A surface crowded with arginines is an awkward thing to bind. Their charged tips are well hydrated and their long stems are flexible, so a partner has to repay the cost of both drying them and holding them still. This site, on a bacterial DUF2461 domain-containing protein, spread such residues over helices and loops, among a few acidic and hydrophobic ones. Every structure here, and every rise, fall or lack of change in binding, was a computational estimate and not a measurement.

The target sequence: MALSQKTLEFLFQNRMEDSRDWFNEHRGEYREYVLEPLAQLVTDLTPGMLEIDPLFITEPKVDRCISRIHRDVRFSRDKSLYRENCWILFIRDKKLYNGLPAFYFEVNPANFIYGMGYYQASTASMQAIRKLIIAGTPAFKNAFEAYKTQDTFHIEGDRYKRSKYPDQPEELREWLDRKGLSFNASCADKKLLFSDSLSSFLLEGFRKLAPVYHFLFSAEDWKEG

The starting minibinder, of 84 residues: MSKIKINEEIVDEIVEELNEYDIELEEYLKIIQKKLGVEDLEEIKKYFEKFMKEEGITPEEADRHAQNFAINFLYWLLKKKEEE

Predicted starting complex, target first:
Amino acid sequence: MALSQKTLEFLFQNRMEDSRDWFNEHRGEYREYVLEPLAQLVTDLTPGMLEIDPLFITEPKVDRCISRIHRDVRFSRDKSLYRENCWILFIRDKKLYNGLPAFYFEVNPANFIYGMGYYQASTASMQAIRKLIIAGTPAFKNAFEAYKTQDTFHIEGDRYKRSKYPDQPEELREWLDRKGLSFNASCADKKLLFSDSLSSFLLEGFRKLAPVYHFLFSAEDWKEG
Amino acid sequence: MSKIKINEEIVDEIVEELNEYDIELEEYLKIIQKKLGVEDLEEIKKYFEKFMKEEGITPEEADRHAQNFAINFLYWLLKKKEEE
Repeated sequence: MALSQKTLEFLFQNRMEDSRDWFNEHRGEYREYVLEPLAQLVTDLTPGMLEIDPLFITEPKVDRCISRIHRDVRFSRDKSLYRENCWILFIRDKKLYNGLPAFYFEVNPANFIYGMGYYQASTASMQAIRKLIIAGTPAFKNAFEAYKTQDTFHIEGDRYKRSKYPDQPEELREWLDRKGLSFNASCADKKLLFSDSLSSFLLEGFRKLAPVYHFLFSAEDWKEG
Repeated sequence: MSKIKINEEIVDEIVEELNEYDIELEEYLKIIQKKLGVEDLEEIKKYFEKFMKEEGITPEEADRHAQNFAINFLYWLLKKKEEE
């Protein structure tokens, strides 16, 4: 039902053992302490997330909203069998996982992270975003104001060593000079993580980012024509 | 490829079943074979070898990380079917 200390213990020990036999012997624990709580969290968040975007995928299943526990080694230098983290994801189209903005919550044994943004934004998406920022569209002005009036989430994304927009104010360059764009918070409060109020807490945060999400998606629409 | 009956609904069903287990690659391919209605396992293996070649996956990687590559193989098959 809820995430628990057993969730964190399973994730840690499964990663340390890194063994098919161990996983198979303990897959009841995986189902009970990881999958069921994450599926319940997706279910609890779904009504609020559909108010943000009615086209989100909301199925509480692995490879839909819930991450696999197996590492995808095609894209990782770490060749272990199992990851130590799991996440849930709200995105319009799973085929476009890297190309669309998404809301997410990720848990690992040390903390949890939640936010909104691109896993790996395309060059075309970032170019569209920057053009709409410079144009000062209404969607950007709403996103900018929404970001400024909260202190939970912070912009992340690798910055260029030299600004490509030296004539722009620093508060705009914070958005413009990045190779990717995400808005993240992290939290180590285990009492909150294990509480029945986790979904309400996450949704309150995600609602603060909704105008930013809508701006990012307006750039995707603009890019497509 | 043209004989393989694959779509998003069938792939979702198979992926759900594959995520229940962490087993050997050949056993995953047998599950895929049965769900897709392919009589000859060697036909599935032949497509999997093509998948590995296209994606730069070694046999050792496929054996070690069988679940991920079996699931990724299903998505690869779906994509190939859509390209017909």

Each mutant was made from, and compared with, the template, meaning the best design up to that point. All swaps were in the binder.

The first mutant was H65Y, in a loop. The starting design could not be placed reliably on the target, so His65 had no assignable contacts. Computed binding stayed about level. The tyrosine version was no easier to place, and histidine was retained.

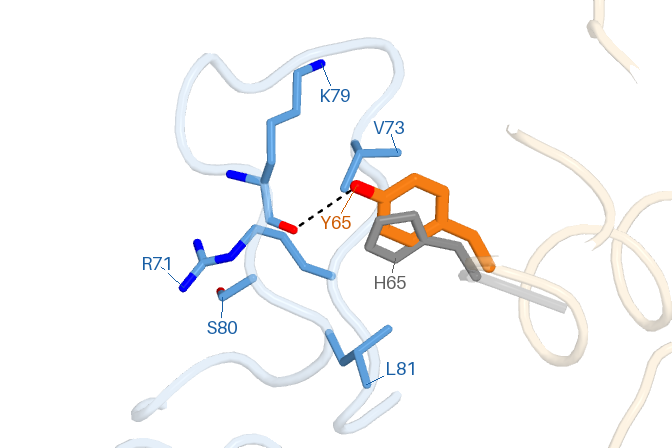
H65Y near the target's Arg71, Val73 and Leu81, with the old side chain gray, the new one orange and target residues blue. Throughout, dashed lines are the polar contacts of just the one model drawn; a bond that most other predictions lack is treated as absent in the text.

E20Y replaced a glutamate in the first helix, likewise without known partners. Computed binding went up, and this mutant became the template. The binder now had a credible pose, with Tyr20 lying against the target's Arg27 and Arg31. An aromatic face suits arginine stems and guanidinium groups, and probably helped settle the helix.

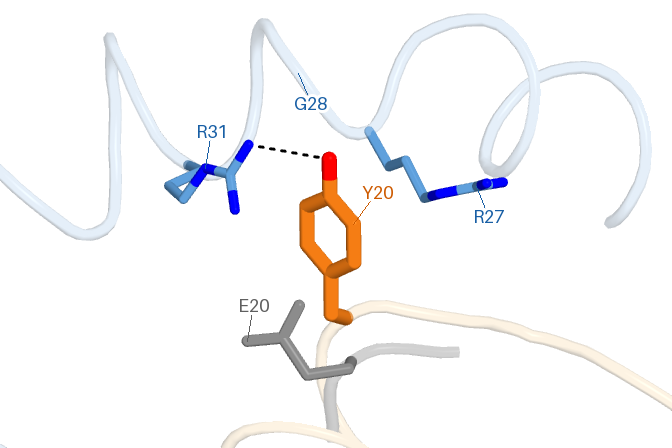
E20Y beside the target's Arg27, Gly28 and Arg31.

In E55Q/R64K, the binder's Glu55 had only grazed the target's Arg74, and its Arg64 the target's Arg20, Lys79 and Leu81. Computed binding went down, so neither swap was kept. Gln55 remained marginal and Lys64 made a backbone hydrogen bond to the target's Arg20, which did not explain the drop.

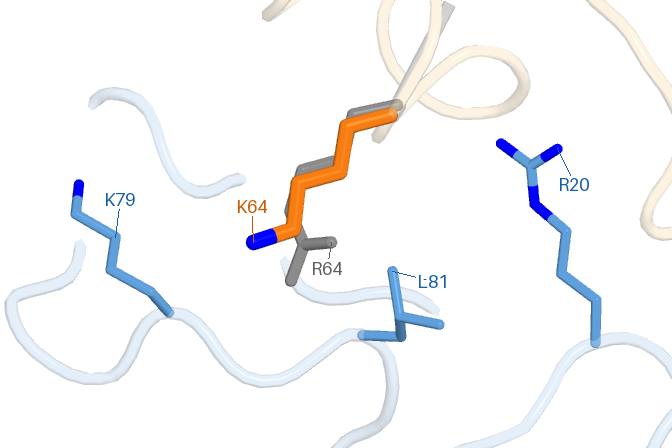
R64K with the target's Arg20, Lys79 and Leu81.

I23G/Y75W changed a loop isoleucine that brushed the target's Arg20 and a fifth-helix tyrosine that hydrogen-bonded to and rested on its Asp63. Computed binding rose, and both swaps were carried forward. Gly23 made a backbone hydrogen bond to that arginine, while Trp75 preserved the tyrosine's contacts. The binder's Glu8 also gained a salt bridge to the target's Arg64, and its Val15 met the target's Val62. A more pliable loop or a broader ring could have improved the seating.

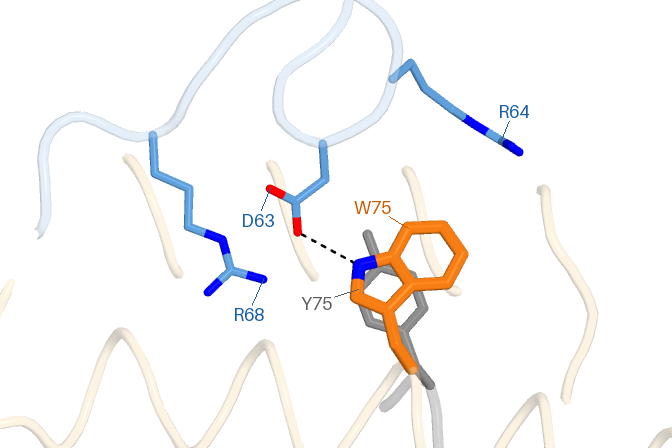
Y75W near the target's Asp63, Arg64 and Arg68.

D22N/E82K altered two acids. Asp22 sat against the target's Arg20, Phe23 and His70, with a salt bridge to Arg20, hydrogen bonds to His70 and Tyr82, and a backbone bond to Asn24. Glu82 paired with the target's Lys95. Computed binding fell, and the template stood. Asn22 kept several hydrogen bonds but lost its hold on His70, and Lys82 found no steady partner. Both salt bridges were gone, a plausible cause, though the cost could not be divided between them.

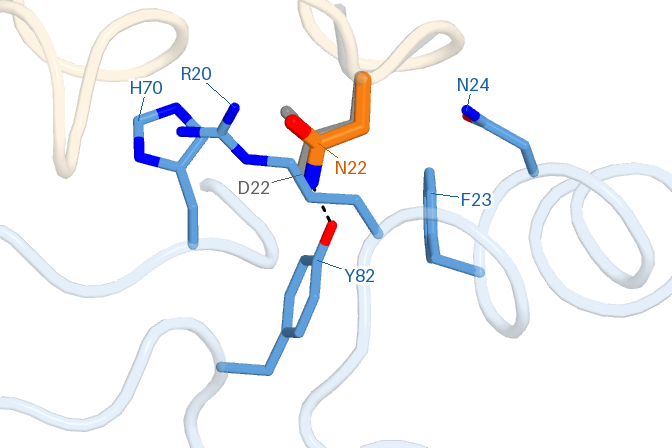
D22N among the target's Arg20, Phe23, Asn24, His70 and Tyr82.

D22L/H65M changed the same aspartate along with His65, which by now leaned on the target's Val73 and Leu81. Computed binding went down sharply, and the mutant was discarded. No reliable pose remained. Leucine could supply none of the aspartate's polar side-chain bonds, although the methionine may have contributed too.

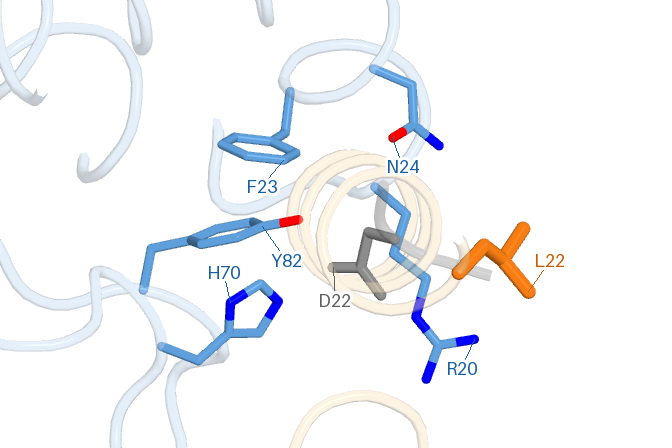
D22L overlaid on the template's pose, with the target's Arg20, Phe23, Asn24, His70 and Tyr82.

I71H/N72D involved neighbors in the fifth helix, the isoleucine touching the target's Arg68 and the asparagine hydrogen-bonding to it. Computed binding went up, giving a new template. His71 lay against the target's Asp63 and Arg68 and hydrogen-bonded to both, while the binder's Asp72 formed salt bridges with Arg68 and Arg74. Together these apparently outweighed the new acid's closeness to the target's own Asp72.

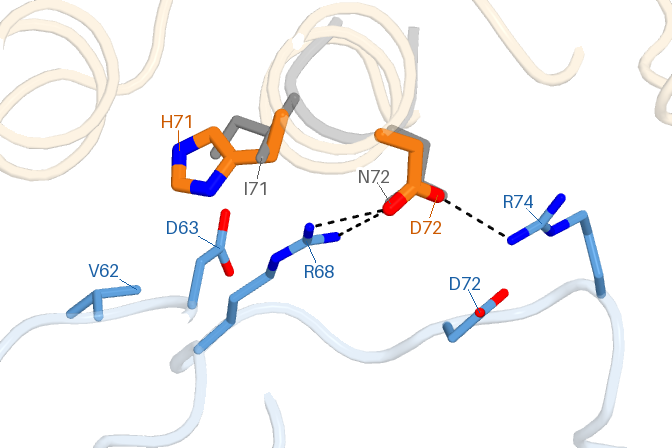
I71H/N72D facing the target's Asp63, Arg68, Asp72 and Arg74.

F69Y/W75Y exchanged two rings. Phe69 rested on the target's Arg74, and Trp75 hydrogen-bonded to its Asp63 while covering both Asp63 and Arg64. Computed binding dropped steeply, and both old rings stayed. Tyr69 still met Arg74 and Tyr75 still held Asp63, but the contact with the target's Arg64 disappeared. The indole's reach may have mattered, though a cost from the hydroxyl at 69 could not be excluded.

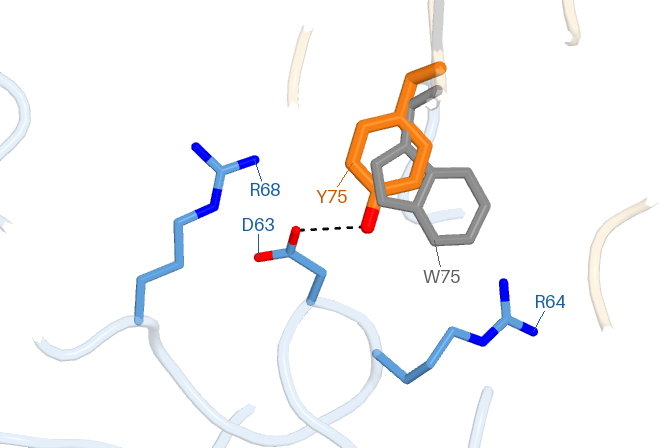
W75Y with the target's Asp63, Arg64 and Arg68.

In D12W/H71Q, the outgoing aspartate had salt bridges to the target's Lys61 and Arg64, and the histidine linked its Asp63 and Arg68. Computed binding fell a long way, leaving the template unchanged. Trp12 lay on the target's Asp63 and Arg64 without the ion pairs, Gln71 held only Arg68, and Trp75 lost its packing on the target. The bulky newcomer may have displaced Trp75, compounding the polar losses.

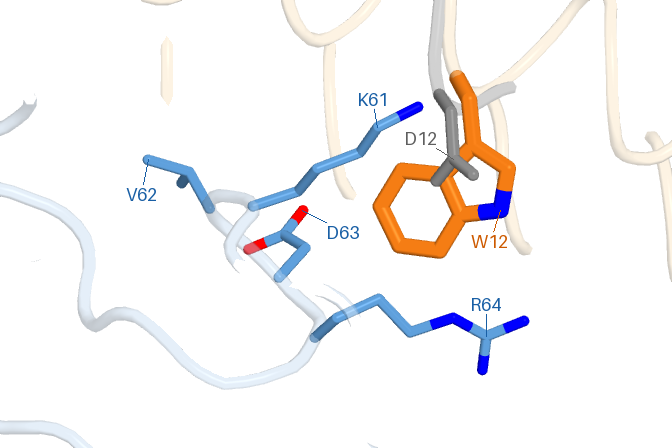
D12W beside the target's Lys61, Val62, Asp63 and Arg64.

Y20E restored the original glutamate where tyrosine now contacted the target's Arg31 and Leu35. Computed binding hardly moved, and tyrosine stayed. Glu20 formed a salt bridge with Arg31 and a backbone hydrogen bond to Arg27. With the rest of the interface more developed, charge pairing seemed able to stand in for the ring.

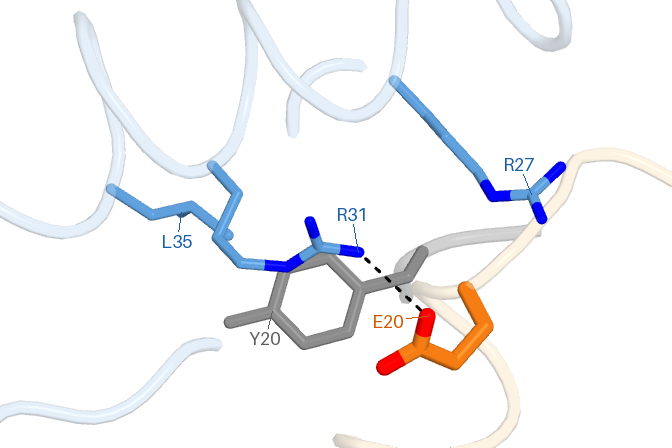
Y20E with the target's Arg27, Arg31 and Leu35.

E55L/K79E replaced a third-helix glutamate, by then salt-bridged to the target's Arg74, and a lysine with no steady target contact. Up went computed binding, and both swaps entered the template. Leu55 only skimmed Arg74 and Glu79 had no regular partner, but the binder's Asn19 and Tyr20 gained packing on the target's Leu35 and Tyr30, respectively. The swapped residues' own contacts offered little explanation.

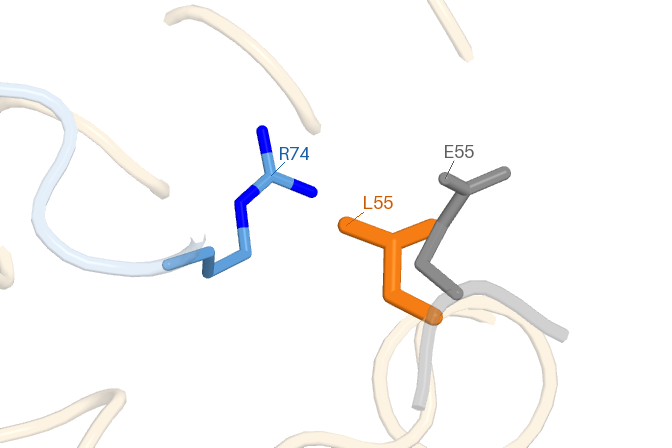
E55L next to the target's Arg74.

R64K was then made alone, at a fourth-helix arginine with a backbone hydrogen bond to the target's Arg20. Computed binding went down, so arginine was kept. Lys64 made only glancing contact with the target's Arg20 and Leu81, and the newly gained packing on Tyr30 and Leu35 was lost. Positive charge alone evidently did not reproduce arginine's role.

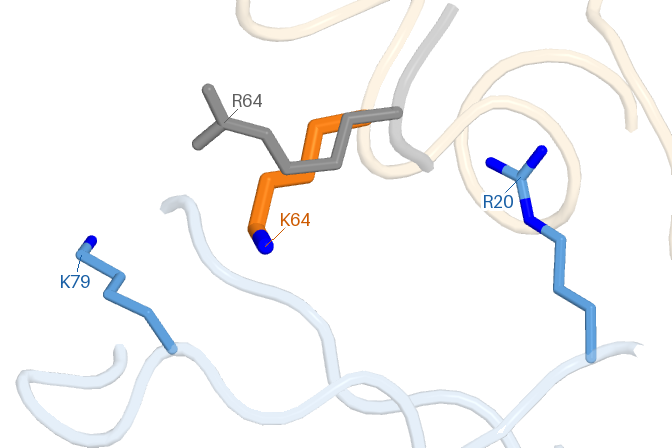
R64K near the target's Arg20 and Lys79.

R64F put a ring in place of that same backbone-bonded arginine. Computed binding declined, and the swap was dropped. Phe64 kept the bond and packed against the target's Leu81, while the binder's Glu24 lost a salt bridge to the target's Arg20. The backbone bond was thus not enough, and why arginine outdid both replacements remained unclear.

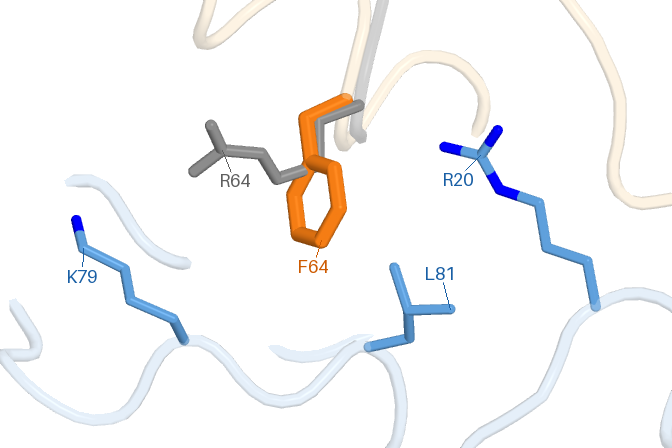
R64F with the target's Arg20, Lys79 and Leu81.

D63Y changed the adjacent binder residue, which also had a backbone hydrogen bond to the target's Arg20. This sent computed binding down, and aspartate remained. Tyr63 made no lasting contact, and the first helix lost packing on the target's Arg27 and Leu35. A small acid may have been better at keeping this helix end near the arginine.

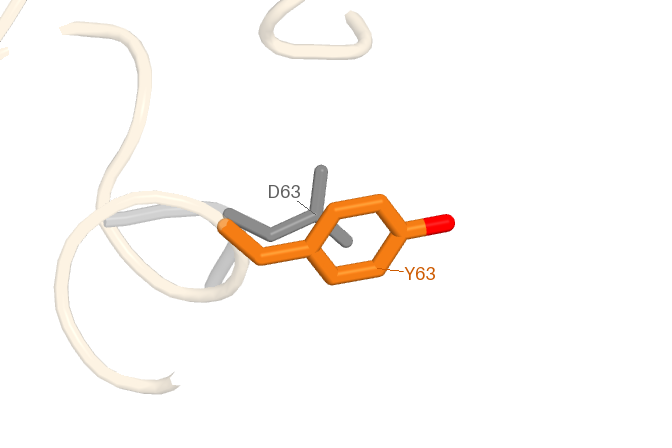
D63Y, with no target residue close enough to be drawn.

E24P replaced a loop glutamate that was salt-bridged to the target's Arg20. Computed binding went up, and proline joined the template. Pro24 scarcely reached the arginine, while the binder's Asn68 gained contact with the target's Asp72. Proline restricts the backbone, so it may have steadied the loop carrying Asp22 by enough to offset the lost ion pair.

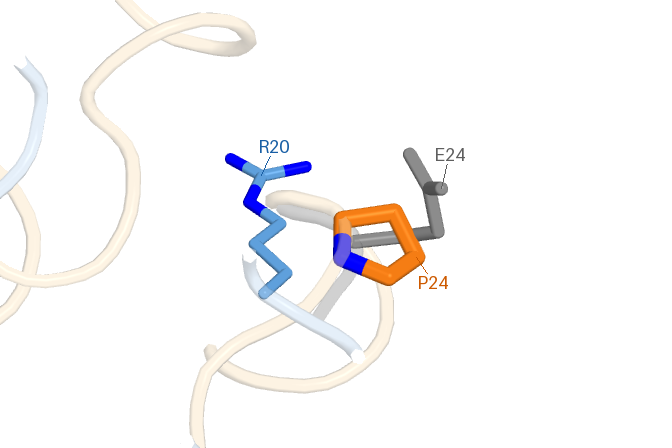
E24P beside the target's Arg20.

Y20K changed a tyrosine that now spanned the target's Arg27, Tyr30, Arg31 and Leu35, with a backbone hydrogen bond to Arg27. Computed binding fell, and the ring was retained. Lys20 kept only the backbone bond, and neighboring Asn19 lost its packing on the target's Leu35 and Val62. Unlike tyrosine or glutamate, lysine presumably offered the nearby arginines little but repulsion.

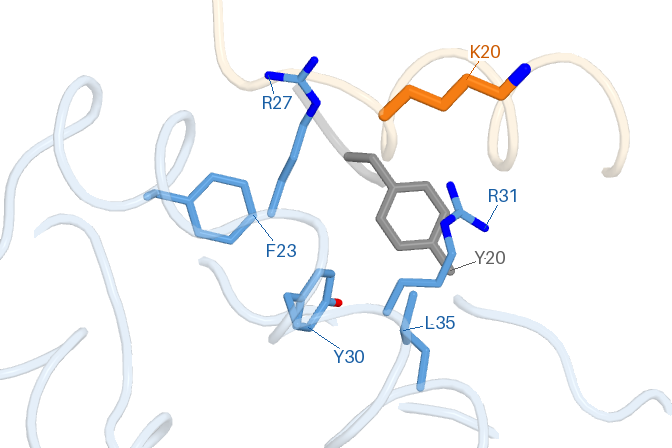
Y20K among the target's Phe23, Arg27, Tyr30, Arg31 and Leu35.

In Y21F/F69R, Tyr21 had light contact with the target's Phe23, Asn24 and Arg27, and Phe69 lay on its Arg74. Computed binding was essentially unchanged, and the template was kept. Phe21 stayed peripheral. Arg69 formed a salt bridge with the target's Asp72 but came close to its Arg68 and Arg74, so attraction and repulsion may have cancelled.

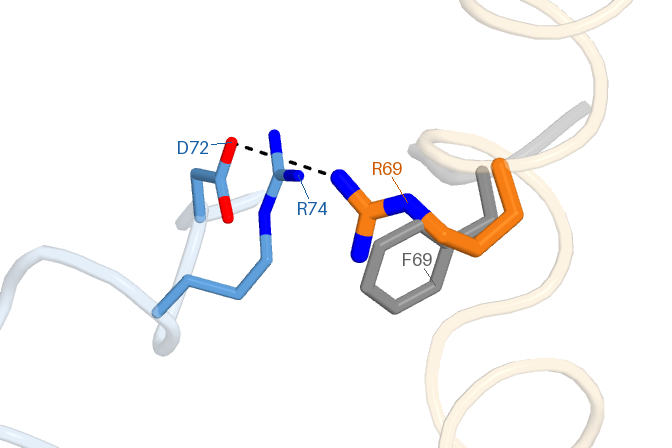
F69R near the target's Asp72 and Arg74.

The best design overall was therefore the template completed by E24P, carrying E20Y/I23G/E24P/E55L/I71H/N72D/Y75W/K79E. Its computed binding was far above that of the start, and its interface was modelled with confidence.

Its sequence: MSKIKINEEIVDEIVEELNYYDGPLEEYLKIIQKKLGVEDLEEIKKYFEKFMKELGITPEEADRHAQNFAHDFLWWLLEKKEEE

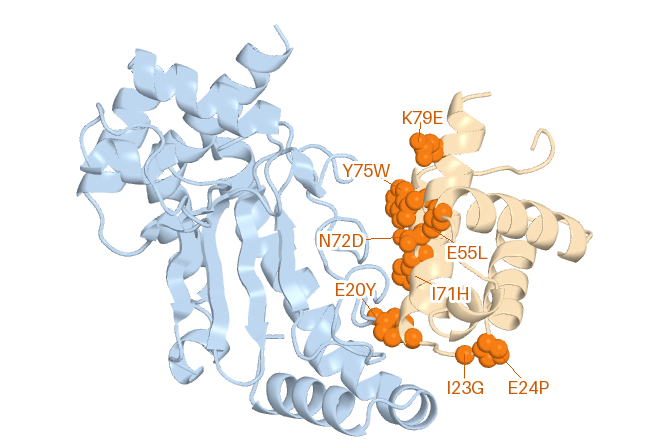
The whole final complex, with the target pale blue, the binder pale orange and side chains that differ from the start as orange spheres.

The predictions favored well-placed acids backed by rings. Binder Asp22 tied together the target's Arg20, His70 and Tyr82, from a loop that did well with Gly23 and Pro24. Binder Glu8 and Asp12 met the target's Arg64, Asp72 its Arg68, and Glu82 its Lys95. Among the rings, His71 bridged the target's Asp63 and Arg68, Trp75 covered its Asp63 and Arg64, and Phe69 lay on its Arg74. Tyr20 fitted the patch from Arg27 to Leu35, where glutamate was also tolerated. Several of these preferences rested on paired swaps and were correspondingly less certain.

The predictions argued against lysine at binder position 20, tyrosine at 63, and lysine or phenylalanine in place of the binder's Arg64. They also disfavored the mutants that removed the acids at 12, 22 and 82 or returned 75 to tyrosine. Yet not every salt bridge was worth keeping, since the glutamates at 24 and 55 were both given up in mutants whose computed binding rose.